The surface this nanobody covers is built largely from β-strands and their connecting loops. It offers nonpolar side chains and exposed backbone, with charged residues among them. It belongs to a pyridoxamine 5'-phosphate oxidase N-terminal domain-containing protein.

Target sequence: MLEGKNFVYLATVNPDGTPQVTPTWVDTDGKFVLVNTAIGRVKHRNVKKNPNVALAITDQNNPYNLVVIRGKVVDQLTGRVADEHIDKMAKKYRGLDKYPNRSPGEQRVILKIEPTRVISR

Starting nanobody: EVQLVESGGGLVQPGRSLTLSCAASGFTSNTRLSGWYRQAPGKQRELVAAILLRRIFYADSVKGRFTISRDNAKNSIYLQMNSLRPEDTALYYCARILGGGGGVRFVWGQGTQVTVSS

Co-folded model of the target and the binder:
């Protein structure tokens, strides 16, 4: 069996209607797709104004294996839960006990995404 | 190790029904998506139906005709295909997307052929 580590690409909508696409880590709580980012980043500001998003998920072992999930951000979680979550993600993706790339004064946020459509190639 | 085995394909006349089954072995609780895909000769593989995080999705071309279901006790999913058309002729694959916190894996079965012809 092949195990791959996949980057997920999150698409959000800029205020002028143009797309933004950035790589991210992905998780789930069994009901929602979870993405952790920081308050004030472009993707965070974008979803505050327009909660419509899309995720592209690829298999690292075969980049032509792809699924696209359209969704809406329906909740945002901050504080300790978001800080613990990004450390969890750093452990799982990078083997690190703590997320190393924080800026001073940075506040983490979990975006809870409700899937609305699945599209596959 | 997860393995998927499809069954239930065959040759049927237009307007008839088939049920496809997919049994998983070696399953883990980390399944994020269970679904059916199909690939007709010369075409790209397309998603037919999926269960993603307790939600069900269908391709527009099969809505109202196909129904995905699952039986957790048998670690299986099914595709009930009604009102079959020649355009439904394809190799049908069962698929799972498995996630483990840090990454995802796609697992596919070998496929079962469905041929809809007079």

All structures and binding effects described here are computed, not measured. Target residues are always identified as such, and all others are the binder's. Numbering is sequential along each chain rather than by an antibody scheme.

## Trial 1: positions 53, 55 and 102

Does predicted binding go down after L53→R + R55→K + G102→N?

Yes, sharply, and the start remains the running best. In CDR2, L53 lies against target T28, G30, K31 and F32, while R55 forms a salt bridge with target E114. G102 in CDR3 has no steady partner. The variant cannot be placed reliably. Putting a charge on the well-packed position 53 may be costly, but the three changes cannot be separated.

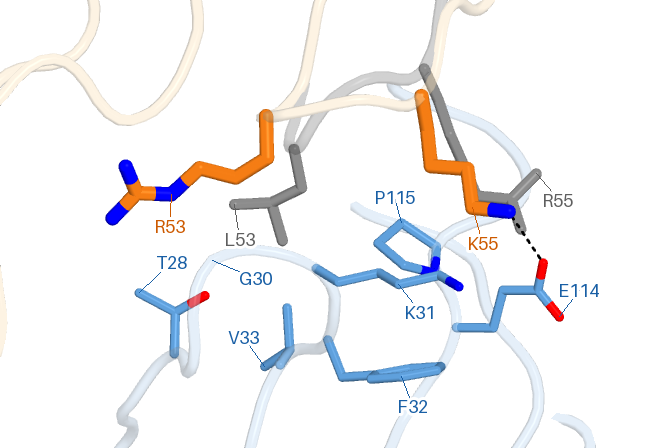
L53→R and R55→K near target T28, K31, F32 and E114, with old side chains gray, new ones orange and target residues blue. Dashes in these pictures mark polar contacts in a single prediction; only those that persist from model to model count as bonds in the text.

## Trial 2: positions 55 and 105

Is R55→E + R105→K neutral for binding?

No, it is predicted to be very detrimental and is dropped. No dependable complex emerges. R105 in CDR3 has no steady contact to lose, whereas glutamate at 55 would face target E114 with a like charge, making that change the likelier cause.

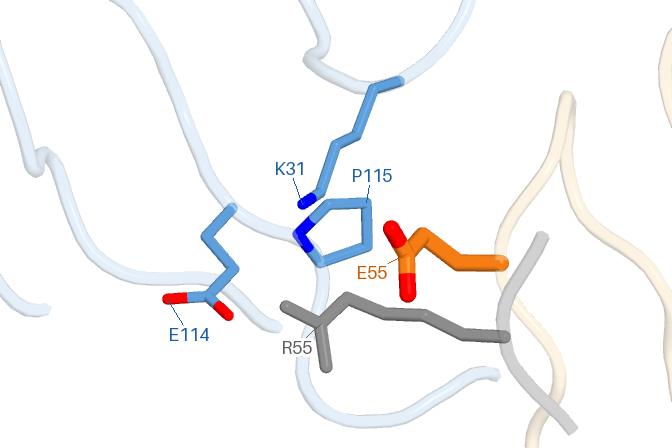
R55→E beside target K31, E114 and P115.

## Trial 3: position 30

Is the N30→K variant a stronger binder?

Yes, it is predicted to be stronger and becomes the running best. Neither residue at this CDR1 position holds a target contact, so there is no direct explanation. Elsewhere, framework R45 and L47 gain hydrogen bonds to the backbone of target R121 and S120, respectively, while F106 leaves target V67.

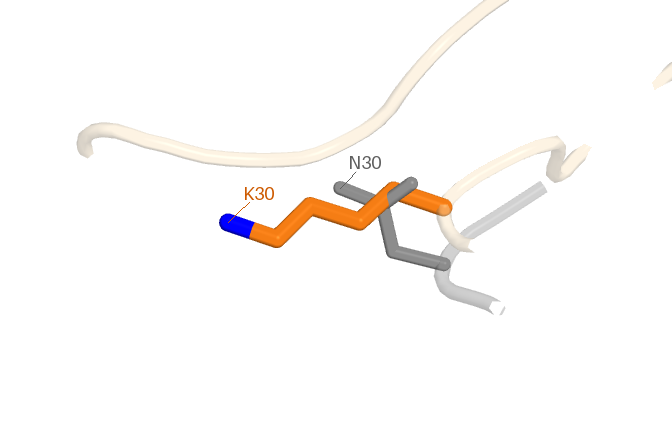
N30→K, with no target residue near enough to draw.

## Trial 4: position 99

Say we build G99→I into the binder: gain, loss or no real change?

A predicted loss, so glycine stays. Isoleucine gives this CDR3 position a contact with target V26, but L47 loses its backbone hydrogen bond to target S120 and framework D60 its salt bridge to target R117. The added bulk may shift how the binder sits.

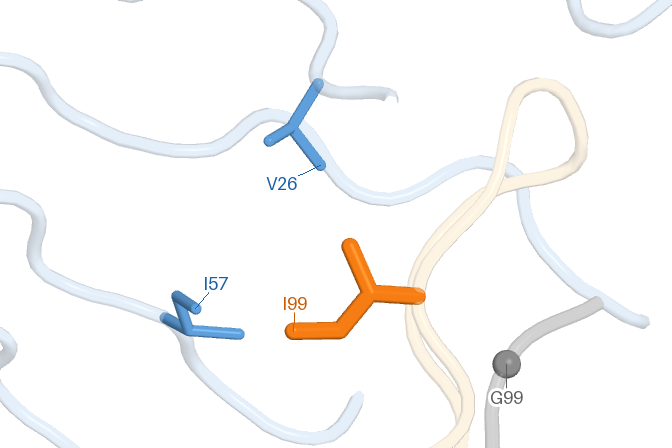
G99→I near target V26 and I57.

## Trial 5: position 104

Does V104→M make a better, worse or equivalent binder?

A better one, as computed, and it joins K30 in the running best. Both residues rest on target I57 and share a backbone hydrogen bond with target Q60. The new packing lies elsewhere: R45 on target R121, F106 on target V67 and W108 on target N65. Flexible methionine may let CDR3 settle differently, although the D60 salt bridge is lost.

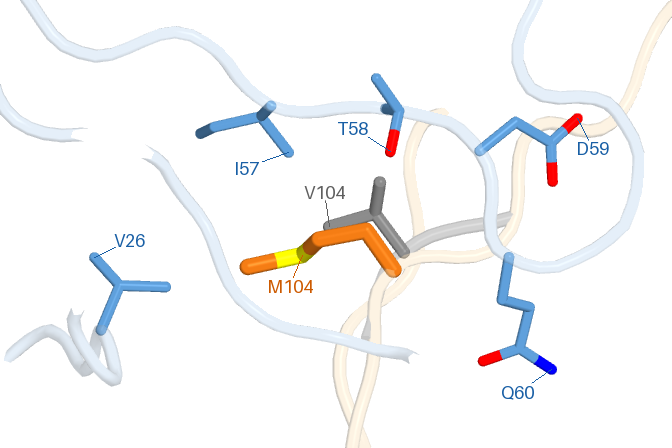
V104→M beside target V26, I57 and Q60.

## Trial 6: position 101

Is G101→W likely to gain or lose affinity?

Likely neither: predicted affinity holds, and the change is not kept. Glycine only grazes target K92, while tryptophan spreads over target V26, D27, T28 and I57. Meanwhile L52 loses contact with target V118, so the extra packing may be offset elsewhere.

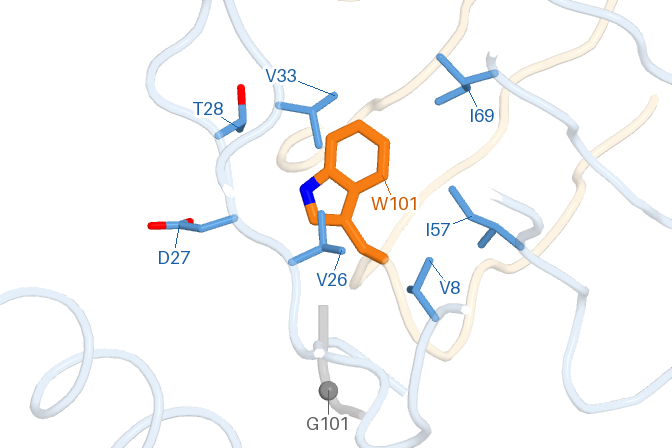
G101→W near target V26, D27, T28 and I57, with the old binder laid onto the new pose.

## Trial 7: position 99

With M104 now present, does predicted binding fall after G99→I?

Yes, steeply, and the running best stands. G99 has no steady contact, and the variant's placement is too uncertain to interpret. A branched side chain may be hard to accommodate among the current neighbours.

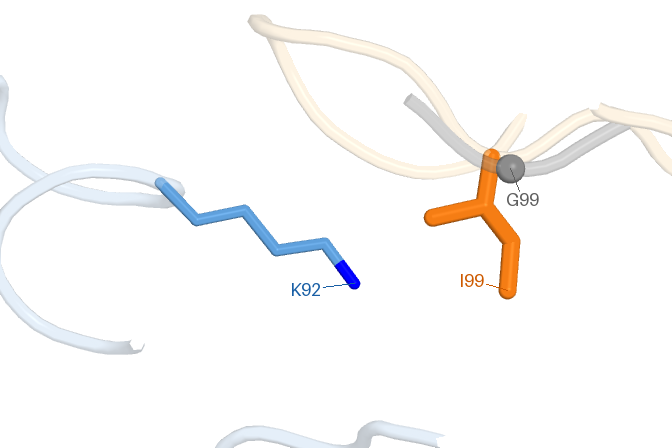
G99→I with target K92.

## Trial 8: positions 101 and 104

Is G101→D + M104→I neutral as far as binding goes?

No, it is predicted to be detrimental and is set aside. Aspartate only brushes target K92, forming no salt bridge. Isoleucine keeps the contact with target I57 but loses the backbone bond to target Q60, and framework contacts with target S120 and R121 thin out. Either change could be responsible.

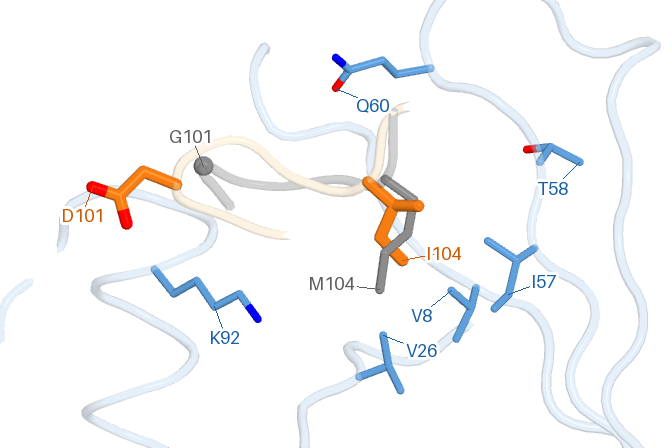
M104→I and G101→D with target I57, Q60 and K92.

## Trial 9: positions 55 and 103

Does R55→D + G103→T give a stronger binder?

No, it is predicted to be far weaker and is discarded. R55 bonds to target E114 and the backbone of target K31, while G103 skims target N6, Q60 and Y93. The variant has no trustworthy placement. Repulsion between aspartate and target E114 would fit trial 2, though threonine may also restrict CDR3.

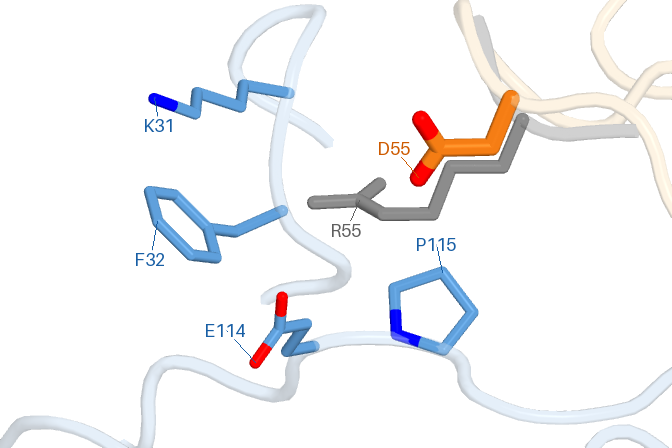
R55→D beside target K31, F32, E114 and P115.

## Trial 10: position 54

Suppose we introduce R54→Y: gain, loss or no real change?

No real change is predicted, so arginine stays. It hardly reaches target G30 and K31, while tyrosine settles against target G30. Neither this modest CDR2 contact nor the return of the D60 salt bridge to target R117 brings a clear benefit.

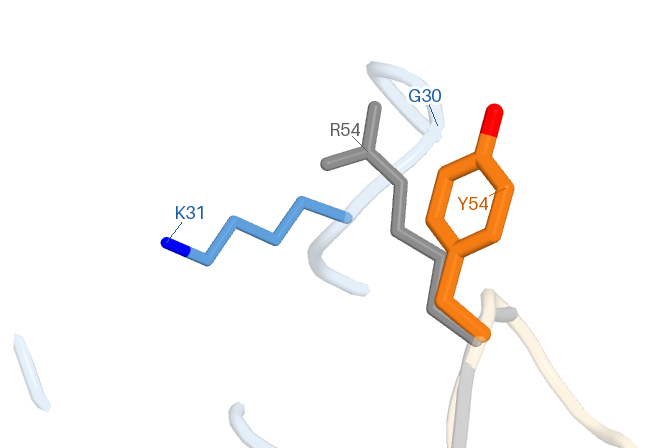
R54→Y beside target G30 and K31.

## Trial 11: position 52

How does L52→M rate: better, worse or equivalent?

Much worse in predicted binding, and it is not kept. Leucine in CDR2 fits against target I69, P115 and V118, and methionine misses the last of these. F106 and W108 also lose their packing on target V67 and N65. Both side chains are hydrophobic, so shape is the probable issue: a long, unbranched chain seems to suit this patch poorly.

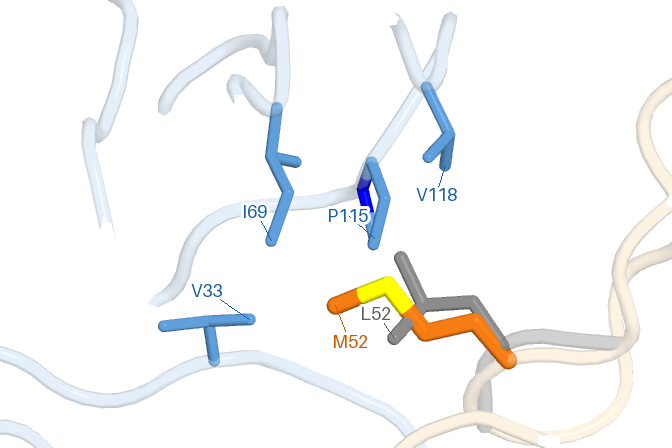
L52→M among target V33, I69, P115 and V118.

## Trial 12: position 105

Should we expect R105→K to gain or lose affinity?

Neither: affinity is expected to hold, and the running best is unchanged. Both side chains are positive and only skirt target D59 and Q60. This tolerance supports the inference that R55→E drives the loss in trial 2.

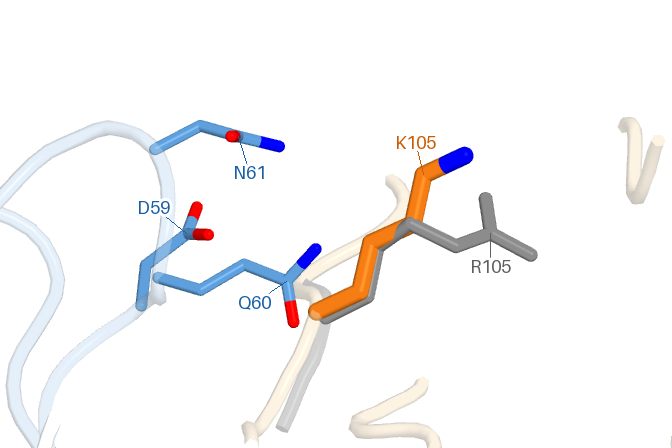
R105→K near target D59, Q60 and N61.

## Trial 13: positions 32, 99 and 104

Does predicted binding go down after R32→L + G99→I + M104→V?

No, it goes up, and all three enter the running best. In CDR1, R32 touches target T28 but sits near the like charge of target K92; leucine removes that charge and meets target I69. I99 now lies against target D27 and T28, and K30 forms a salt bridge with target D27. V104 keeps target I57 and trades its hydrogen bond with target Q60 for one with target N6.

This variant differs from that of trial 4 only by R32→L, so leucine is favored when I99 is present. Perhaps removing arginine frees room near target T28.

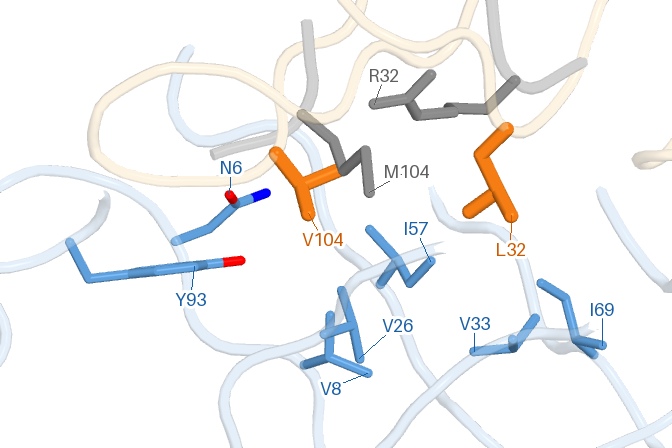
M104→V and R32→L with target N6, V8, I57 and I69.

## Trial 14: positions 52 and 101

Is L52→V + G101→Y a neutral pair?

No, it is predicted to be beneficial, and both are carried forward. Valine gives up target I69 but, unlike methionine, holds both target P115 and V118. Tyrosine, like glycine, stays at the fringe near target K92. V104 gains packing and a backbone pairing with target N6. The binder may seat better overall, but neither change can be credited alone.

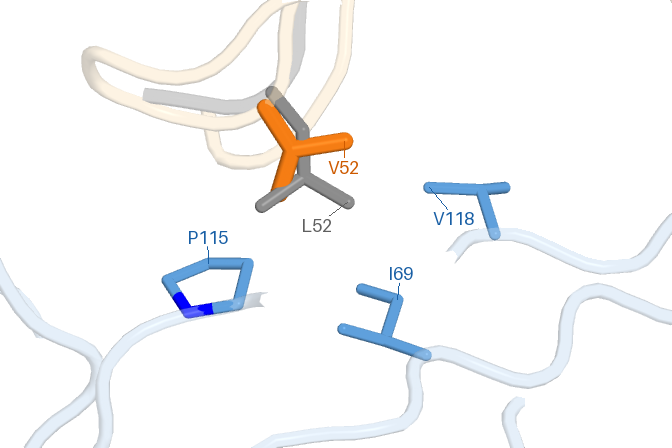
L52→V beside target I69, P115 and V118.

## Trial 15: positions 99 and 101

Is the I99→L + Y101→N variant a stronger binder?

No, it is predicted to bind about as well and is not adopted. Leucine covers target V26, D27 and T28 as isoleucine does, and asparagine remains marginal near target K92. A new backbone hydrogen bond between L99 and target K92 may balance the contacts V104 loses with target N6.

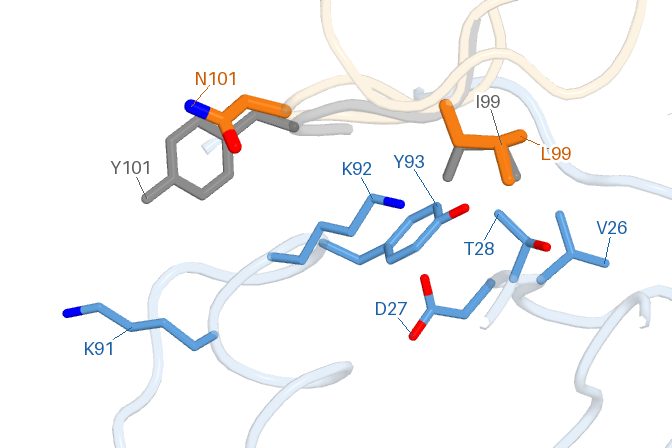
I99→L and Y101→N near target V26, D27, T28 and K92.

## Trial 16: position 54

Say we make R54→E: gain, loss or no real change?

No real change in computed binding, so R54 remains. Both residues lean on target K31, and glutamate removes a like-charge pairing without forming a salt bridge. Together with trial 10, this suggests that side-chain identity matters little here.

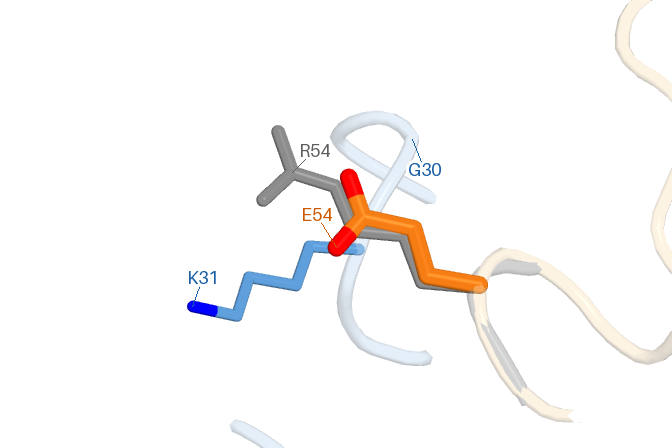
R54→E beside target G30 and K31.

## Trial 17: positions 32 and 103

Is the L32→F + G103→Y binder better, worse or equivalent?

It is predicted to be worse, and neither change is kept. Phenylalanine extends beyond target I69 to target V33 and I57, and tyrosine firms up a glancing contact with target G4. However, V104 loses its backbone pairing with target N6 and its packing on target V8. Either ring might push CDR3 out of position.

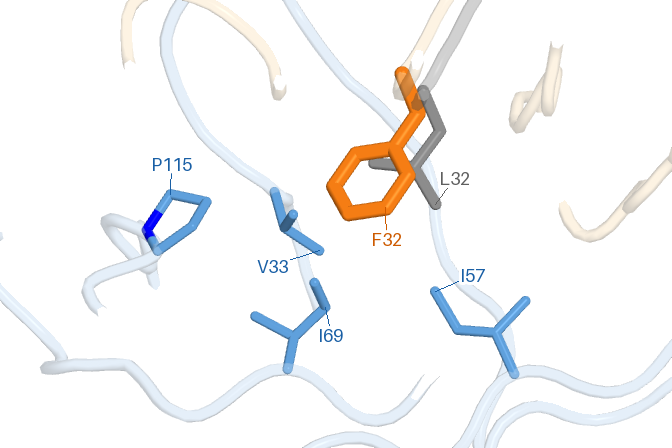
L32→F among target V33, I57, I69 and P115.

## The resulting interface

The overall best is the design from trial 14, predicted to bind far better than the start. It carries N30→K + R32→L + L52→V + G99→I + G101→Y.

Final sequence: EVQLVESGGGLVQPGRSLTLSCAASGFTSKTLLSGWYRQAPGKQRELVAAIVLRRIFYADSVKGRFTISRDNAKNSIYLQMNSLRPEDTALYYCARILIGYGGVRFVWGQGTQVTVSS

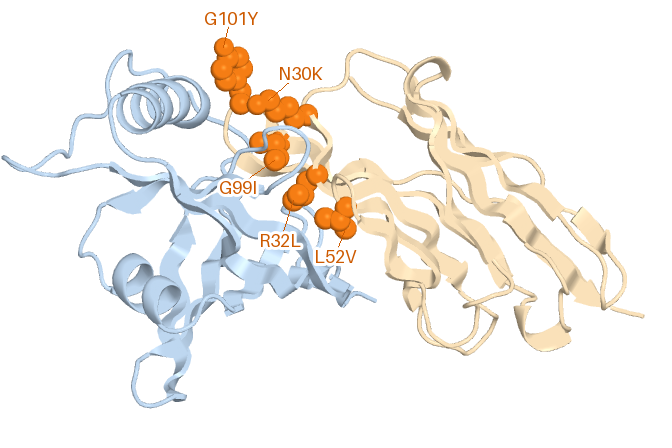
The final complex, with the target pale blue, the binder pale orange and side chains that differ from the start as orange spheres.

The predictions favor moderately sized, branched hydrophobic side chains over much of this surface: L32 on target I69, V52 on target P115 and V118, and V104 on target V8 and I57. With L32 present, isoleucine or leucine at 99 covers target V26 to T28. Around them, L53 meets the target loop near K31, F57 lies along target P115 to V118, and I97 and F106 share target I57 and V67, though none of these four is varied alone.

The favored polar contacts are R55 with target E114, K30 with target D27, the CDR3 backbone with target N6, and framework Y37, Q44 and R45 with the target's S120–R121 end. Positions 54 and 101 appear tolerant, and 105 accepts lysine.

The predictions argue against an acid at 55, methionine at 52, isoleucine at 99 alongside R32, and added bulk that gains contacts at the expense of backbone hydrogen bonds.